# Interface edits in a minibinder against an HPt domain protein

The target was a histidine-containing phosphotransfer (HPt) domain-containing protein from Rikenellaceae: MLYDLTELKIYSNGDKEFEADMFQTFLNQTSEFLSKTEYYLLQNNMVEIGRIAHKFKSSVSIFGMAAIRQNLDFIEDACRKNADKDHIEKIYNALKVQIMQVVPQIKAEKKLCLK

The starting design was an 80-residue minibinder: MTQAESIEYIRRFFQYIAAVEKARGIDLEVVQEDVEDDDGNPEIALILRLAGSDDPEDFAMEADISLQGKIKLTFGSVLN

Modelled complex:
């Protein structure tokens, strides 16, 4: 399973409105991460890709997304070591597949939370 | 909710989360700042940040609260 809501539910402490805000925040930051990473890949700006991968890790950690977190770690490490664009793109494409799988599941969780 | 009501709502959650993380050995503090949105409109930021750090990126969560009380939550980089 690509996510685990244990930490999120500890933080929300049974408040469904706050929990829904956390789901929406994840969805917003995921869209931002995908958009900015693809932009900076086109610009060959590996420093910024590393920075935004670092920023996104807390979002995935709150949602227990260990496999996605690992690929964010790989991207950050590769950017720090000045790996070529093709290597970073390969990790990113694997990561994007994982994100595309989990996003509909998080949307469904938010919808159930608001019932 | 009014801006004041949204501030108290967020402060309650951030204080609770700080207590949870303190039990785990992470020392977070809640701070309030006067900020502006991208259009220059005044907002209030509540920031759950790493205690003792001067780095503005060392935060767990931020809530930007408009004059109308609308809340925009942001996750930071501190929580693993």
């Amino acid at each position: 399973m690509l996510y685990d809501l244990t930490e999120l539910k500890i933080y929300s402490n049974g408040d469904k409105e706050f929990e829904a805000d956390m789901f929406q925040t994840f969805l917003n930051q995921t869209s931002e991460f995908l958009s900015k990473t693809e932009y900076y890949l086109l610009q060959n700006n590996m420093v910024e890709i590393g920075r935004i991968a670092h920023k996104f890790k807390s979002s995935v950690s709150i949602f227990g997304m260990a496999a996605i977190r690992q690929n964010l770690d790989f991207i950050e490490d590769a950017c720090r070591k000045n790996a070529d664009k093709d290597h970073i793109e390969k990790i990113y494409n694997a990561l994007k597949v994982q994100i595309m799988q989990v996003v509909p599941q998080i949307k469904a969780e938010k919808k159930l939370c608001l019932k | 909710m009014t801006q004041a009501e949204s501030i108290e709502y967020i402060r309650r959650f951030f204080q609770y989360i700080a207590a949870v993380e303190k039990a785990r050995g992470i020392d977070l503090e809640v701070v309030q700042e006067d900020v502006e949105d991208d259009d220059g409109n005044p907002e209030i930021a509540l920031i759950l940040r790493l205690a003792g750090s001067d780095d503005p990126e060392d935060f767990a969560m931020e809530a930007d609260i408009s004059l109308q009380g609308k809340i925009k939550l942001t996750f930071g980089s501190v929580l693993n």

The site was largely helical. The binder's first helix lay against target I10, Y11 and F18, flanked by the acidic target residues E7 and D15. On the binder's fourth strand, F75 sat among target M22, T25, F26, Q29, S59, I62 and F63, and the binder's C-terminal tail ran past target S58 and R69.

All structures and outcomes here were computed predictions, not laboratory measurements. Each mutant was made from, and compared with, the best design so far, called the reference. Residues belong to the binder unless marked as the target's.

## The first helix and the strand beside the tail

The V20R and L79G mutant scored far below the reference. V20 had rested on target I10, and L79 on target Y11 and I62. The mutant could not be placed reliably, so its contacts were unknown. Adding a charge at one nonpolar contact and removing the side chain from another could each have been costly.

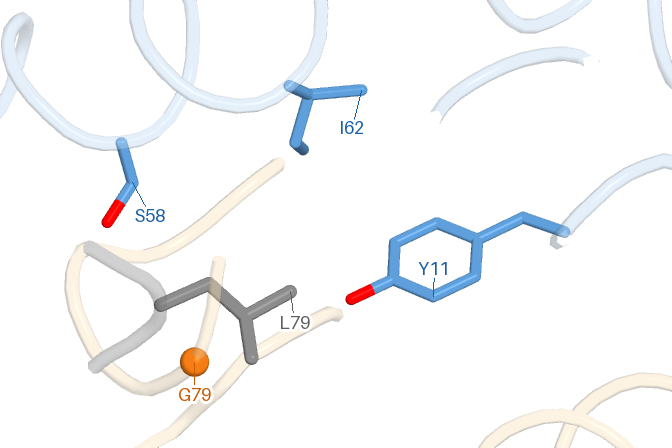
L79G overlaid on the earlier pose near target Y11, S58 and I62, with the old side chain gray, the new residue orange and target residues blue. Here and below, any dashes link polar atoms that lie close in one sampled model; a bond that most other predictions lack is treated as absent in the text.

Y9N with F75W was predicted to be very harmful and gave no dependable binding arrangement. Y9 had hydrogen-bonded to target D15 and the backbone of target F18. Asparagine may have been too short to do the same, or tryptophan too large for the pocket around F75.

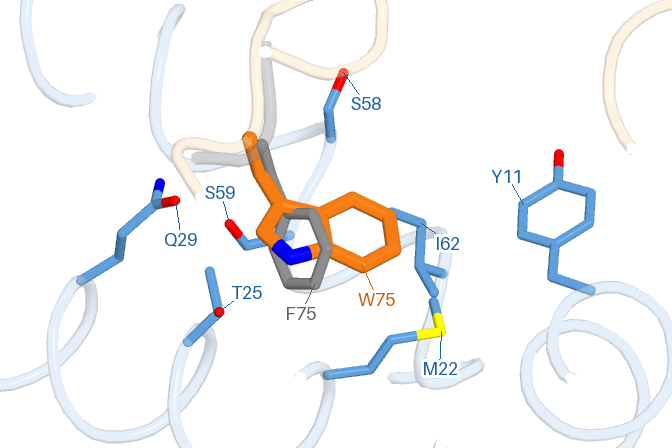
F75W overlaid on the earlier pose, among target M22, T25, Q29 and I62.

Predicted affinity fell steeply with E21F and F75Q, and the binder's position was again uncertain. Phenylalanine could not supply the hydrogen bond from E21 to target Y11, while polar glutamine was probably a poor substitute for a ring surrounded by target M22, F26, I62 and F63.

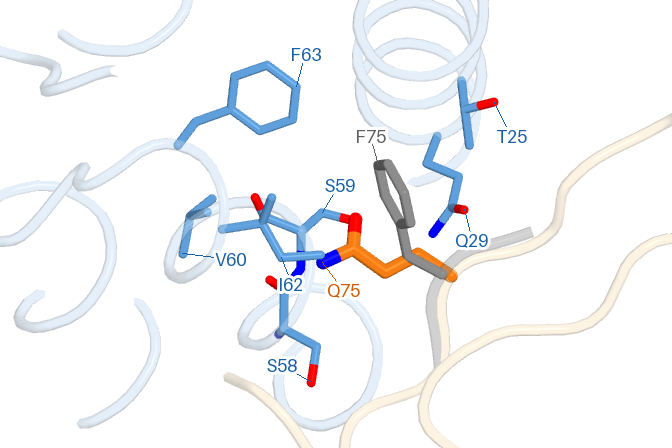
F75Q overlaid on the earlier pose, among target T25, Q29, I62 and F63.

## The surface around target Y11 and F18

The Y16H and A60L mutant was predicted to bind better and became the reference. H16 preserved the tyrosine's hydrogen bond to the backbone of target I10 and its contacts with target Y11 and N13. On the third strand, L60 reached target Y11, where alanine had made no stable contact. This added packing may have outweighed losses elsewhere, including the bond from Y9 to target D15, although neither edit was tested alone.

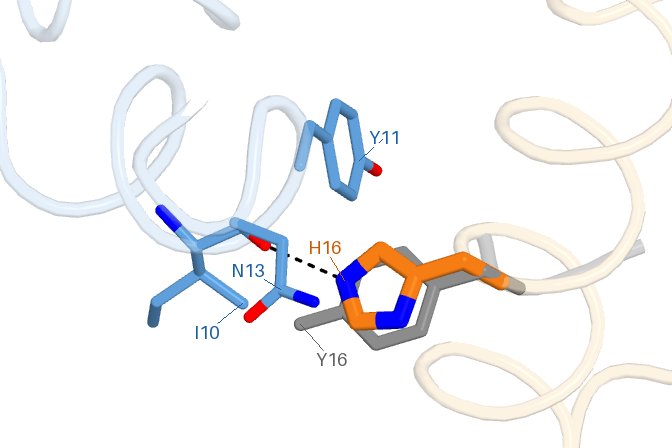
Y16H beside target I10, Y11 and N13.

E57W and T74I left predicted binding essentially unchanged and were not kept. Loop residue 57 had no lasting contact in either the reference or the mutant, and strand residue 74 only grazed target T25 and Q29 in both. The extra hydrophobic surface apparently found little to cover.

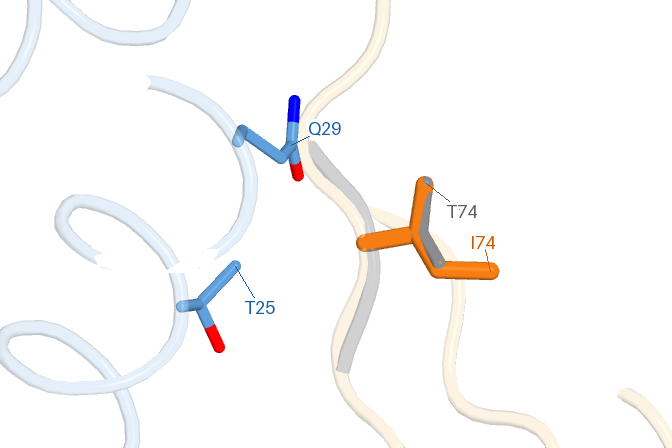
T74I beside target T25 and Q29.

M1R with V20F was predicted to be harmless, but no improvement. At the previously unengaged N-terminus, R1 formed a salt bridge with target E17. F20 retained valine's contact with target I10 and also reached target Y11. These additions brought no evident benefit, and the reference stood.

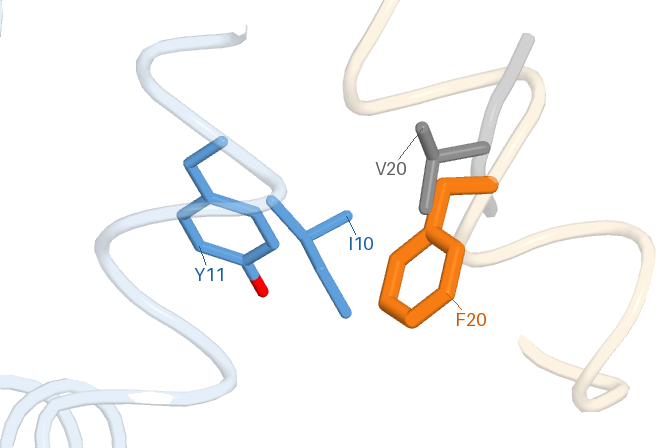
V20F beside target I10 and Y11.

Predicted binding was reduced by I10F and F13Y in the first helix. F10 pressed against target F18, which isoleucine had only brushed. Y13 kept the contacts with target S12, D15 and F18 and added a hydrogen bond to that aspartate. The contacts did not explain the decline, though crowding around target F18 was one possibility.

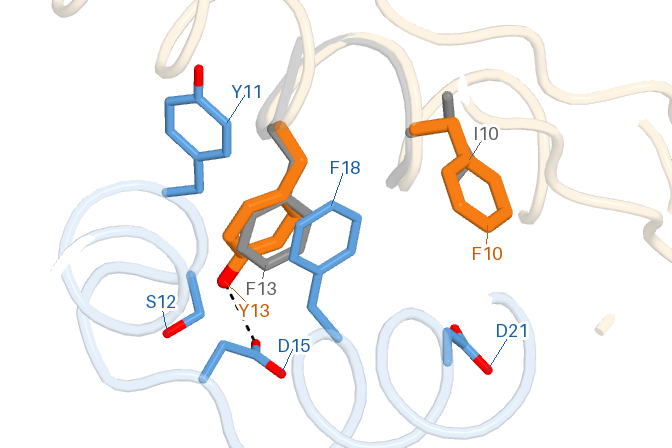
I10F and F13Y near target S12, D15 and F18.

The F13L and N80K mutant scored about level with the reference and was set aside. L13 stayed on target F18 but no longer reached target S12 or D15. K80 exchanged asparagine's contacts with target H54, K57 and S58 for a salt bridge with target E7, suggesting that the tail could settle in more than one place.

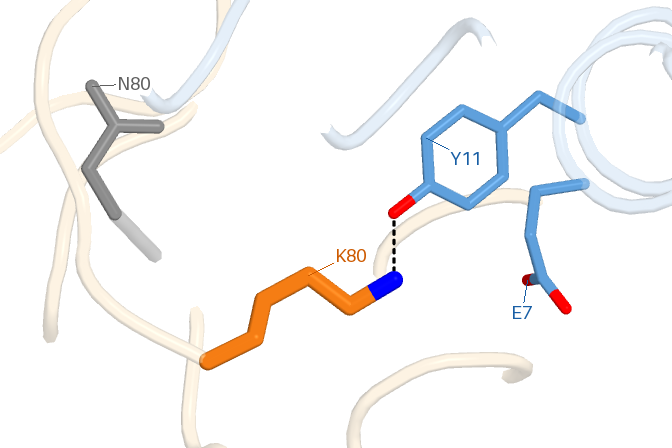
N80K near target E7 and Y11, with the old binder overlaid on the new pose.

With M1Y and M61W, predicted affinity fell sharply. Y1 only skimmed target E17. On the third strand, M61 had contacted target Y11, whereas W61 also reached target F18, M22 and I62. Meanwhile, E21 and L60 lost their packing against target Y11, so the bulky indole may have displaced useful neighbours.

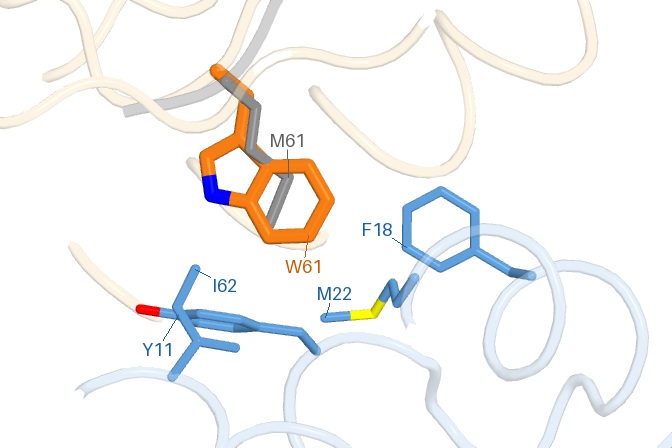
M61W among target Y11, F18, M22 and I62.

## The fourth strand and the adjoining helix face

E57Q with L73R was predicted to be harmful. Q57 made only a glancing contact with target K55. L73 had lain against target F18, D21 and T25; arginine gained a salt bridge with target D21 but left target F18, against which Y9 and I17 also stopped packing. The ion pair may not have repaid the loss of nonpolar cover.

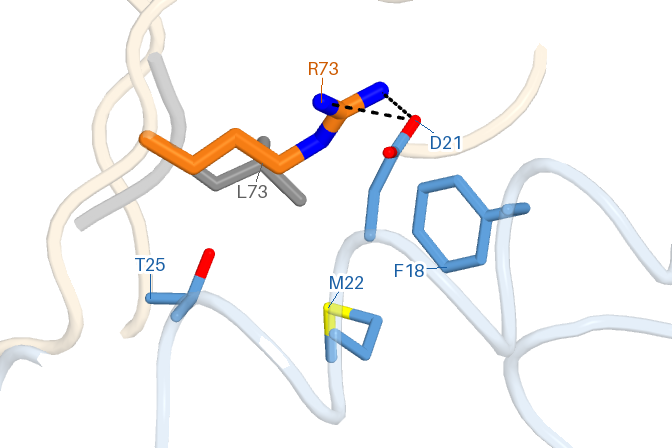
L73R near target F18, D21, M22 and T25.

Predicted affinity rose with F13I and I71S, and both were carried forward. I13 kept phenylalanine's contact with target F18 and gave up target S12 and D15, while strand residue 71, previously out of contact, lightly touched target D21. Y9 regained its hydrogen bond to target D15, and binder I10 settled on target F18. A smaller residue at 13 may have let the helix seat better, but size alone was an incomplete explanation, since the mutant containing F13L had shown no gain.

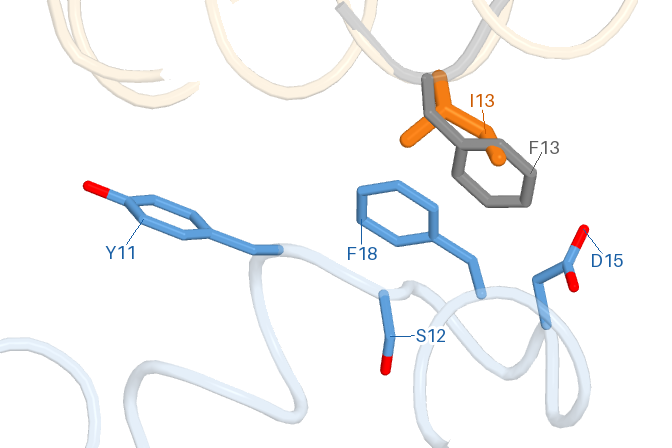
F13I near target Y11, S12, D15 and F18.

The Y9N and F75S mutant was predicted to bind far worse than this new reference, with no trustworthy placement. Serine could hardly fill the space that F75 occupied between target M22, F26 and F63, and asparagine may have lost tyrosine's reach to target D15. The two effects could not be separated.

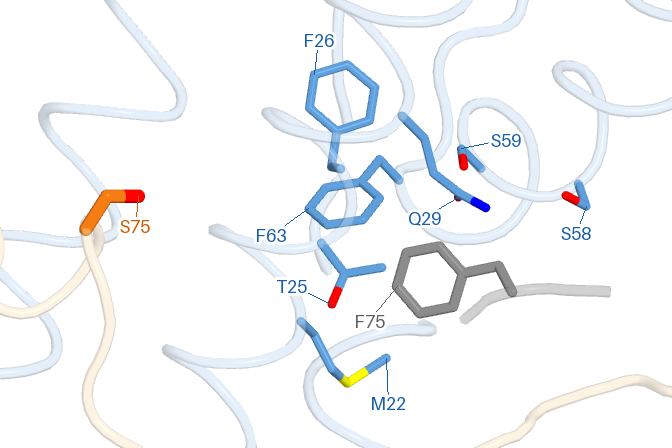
F75S overlaid on the earlier pose, among target M22, T25, F26 and F63.

## The tail and the patch around target F18

Q32E and S77Q made no appreciable difference to predicted binding and were dropped. Residue 32, on the first strand, remained out of steady contact. In the tail, Q77 lay against target H54 and K55, where serine had only skirted target H54 and S58. Closer contact with this polar edge seemed to count for little.

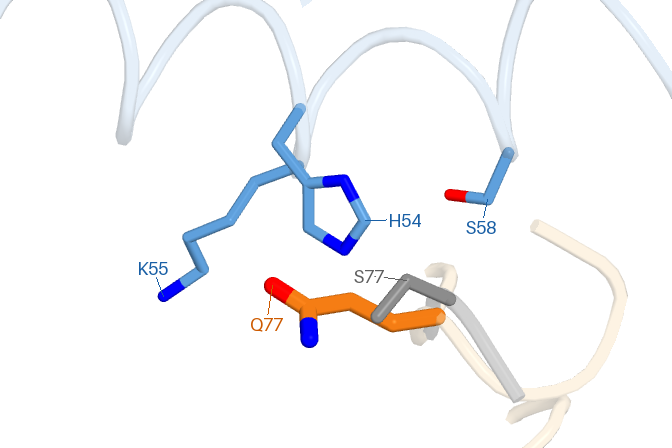
S77Q beside target H54, K55 and S58.

Predicted binding was greatly reduced by F14W and L73N, and no reliable complex emerged. F14 and L73 had both contacted target F18, with L73 also covering target M22 and T25. Tryptophan may have crowded the patch, or asparagine, like arginine before it, may have been too polar for position 73.

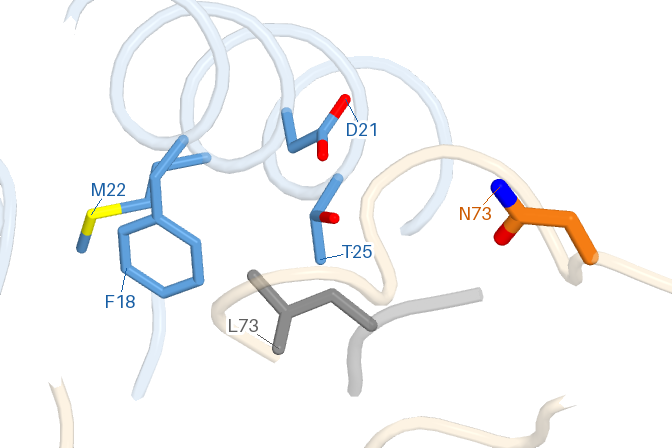
L73N overlaid on the earlier pose, near target F18, D21, M22 and T25.

L79F with N80F was predicted to be harmless, and the reference was retained. L79 had scarcely reached target Y11, whereas F79 lay along target H54, K57, S58 and R69. Residue 80 traded its contacts with target H54 and K57 for a hydrogen bond from its backbone to target R69. The tail appeared to have swapped one comparable arrangement for another.

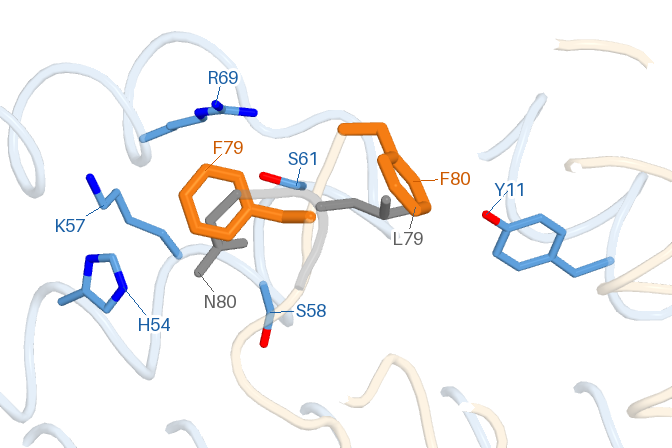
L79F and N80F near target H54, K57, S58 and R69, with the old binder overlaid on the new pose.

The Y9L and H16I mutant scored below the reference. L9 lost the hydrogen bonds to target D15 and the backbone of target F18. I16 still touched target N13 but lost both the packing on target Y11 and the bond to the backbone of target I10. Aliphatic side chains cannot form such bonds, which plausibly mattered at one or both positions.

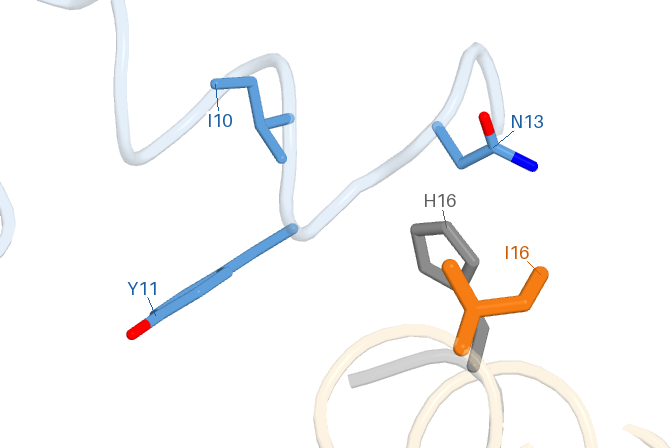
H16I beside target I10, Y11 and N13.

Predicted affinity held roughly steady with S77M and N80D, which were not adopted. M77, like serine, made only marginal contact with target S58. D80 left target H54 and K57 for a salt bridge with target R69, a pairing that probably offered little net gain at a mobile chain end.

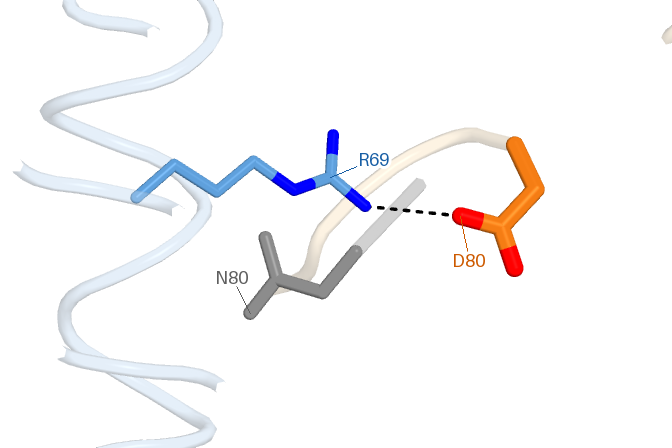
N80D beside target R69, with the old binder overlaid on the new pose.

## The whole interface

The best design carried F13I, Y16H, A60L and I71S, and was predicted to bind far better than the start, with a confidently modelled interface: MTQAESIEYIRRIFQHIAAVEKARGIDLEVVQEDVEDDDGNPEIALILRLAGSDDPEDFLMEADISLQGKSKLTFGSVLN

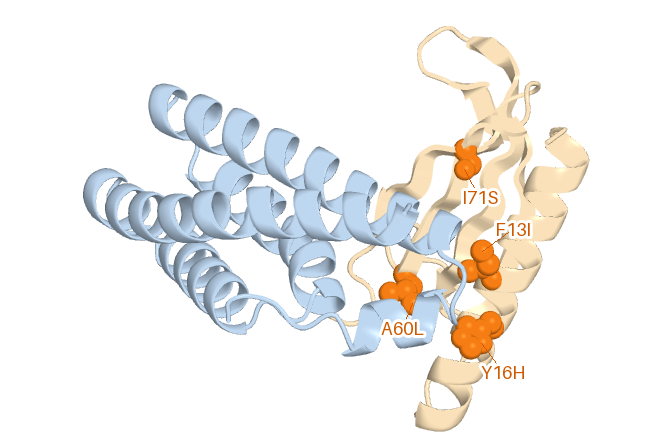
The final complex, with the target pale blue, the binder pale orange and side chains that differ from the start as orange spheres.

The predictions favored well-fitted nonpolar cover over target Y11 and F18. I17, L60 and M61 supplied it for the former, and binder I10, I13, F14 and L73 for the latter. They also favored phenylalanine at 75, in the pocket lined by target M22, F26, I62 and F63. Every mutant that replaced it scored far below its reference, although each carried a second edit.

Around this core, the predictions favored hydrogen-bonding rings at 9 and 16, here tyrosine and histidine. The best design also retained V20 against target I10, E21 bonded to target Y11, and R24 paired with target E7. Tail positions 77 and 80 accepted varied side chains without benefit.

With the caution that all edits came in pairs, the changes to avoid were larger aromatics at 10, 13, 14 and 61, polar or charged replacements at 73 and 75, and the loss of hydrogen bonding at 9 and 16. No mutant that added a salt bridge improved predicted binding, which appeared to depend more on fit in the hydrophobic core than on extra contacts at its edges.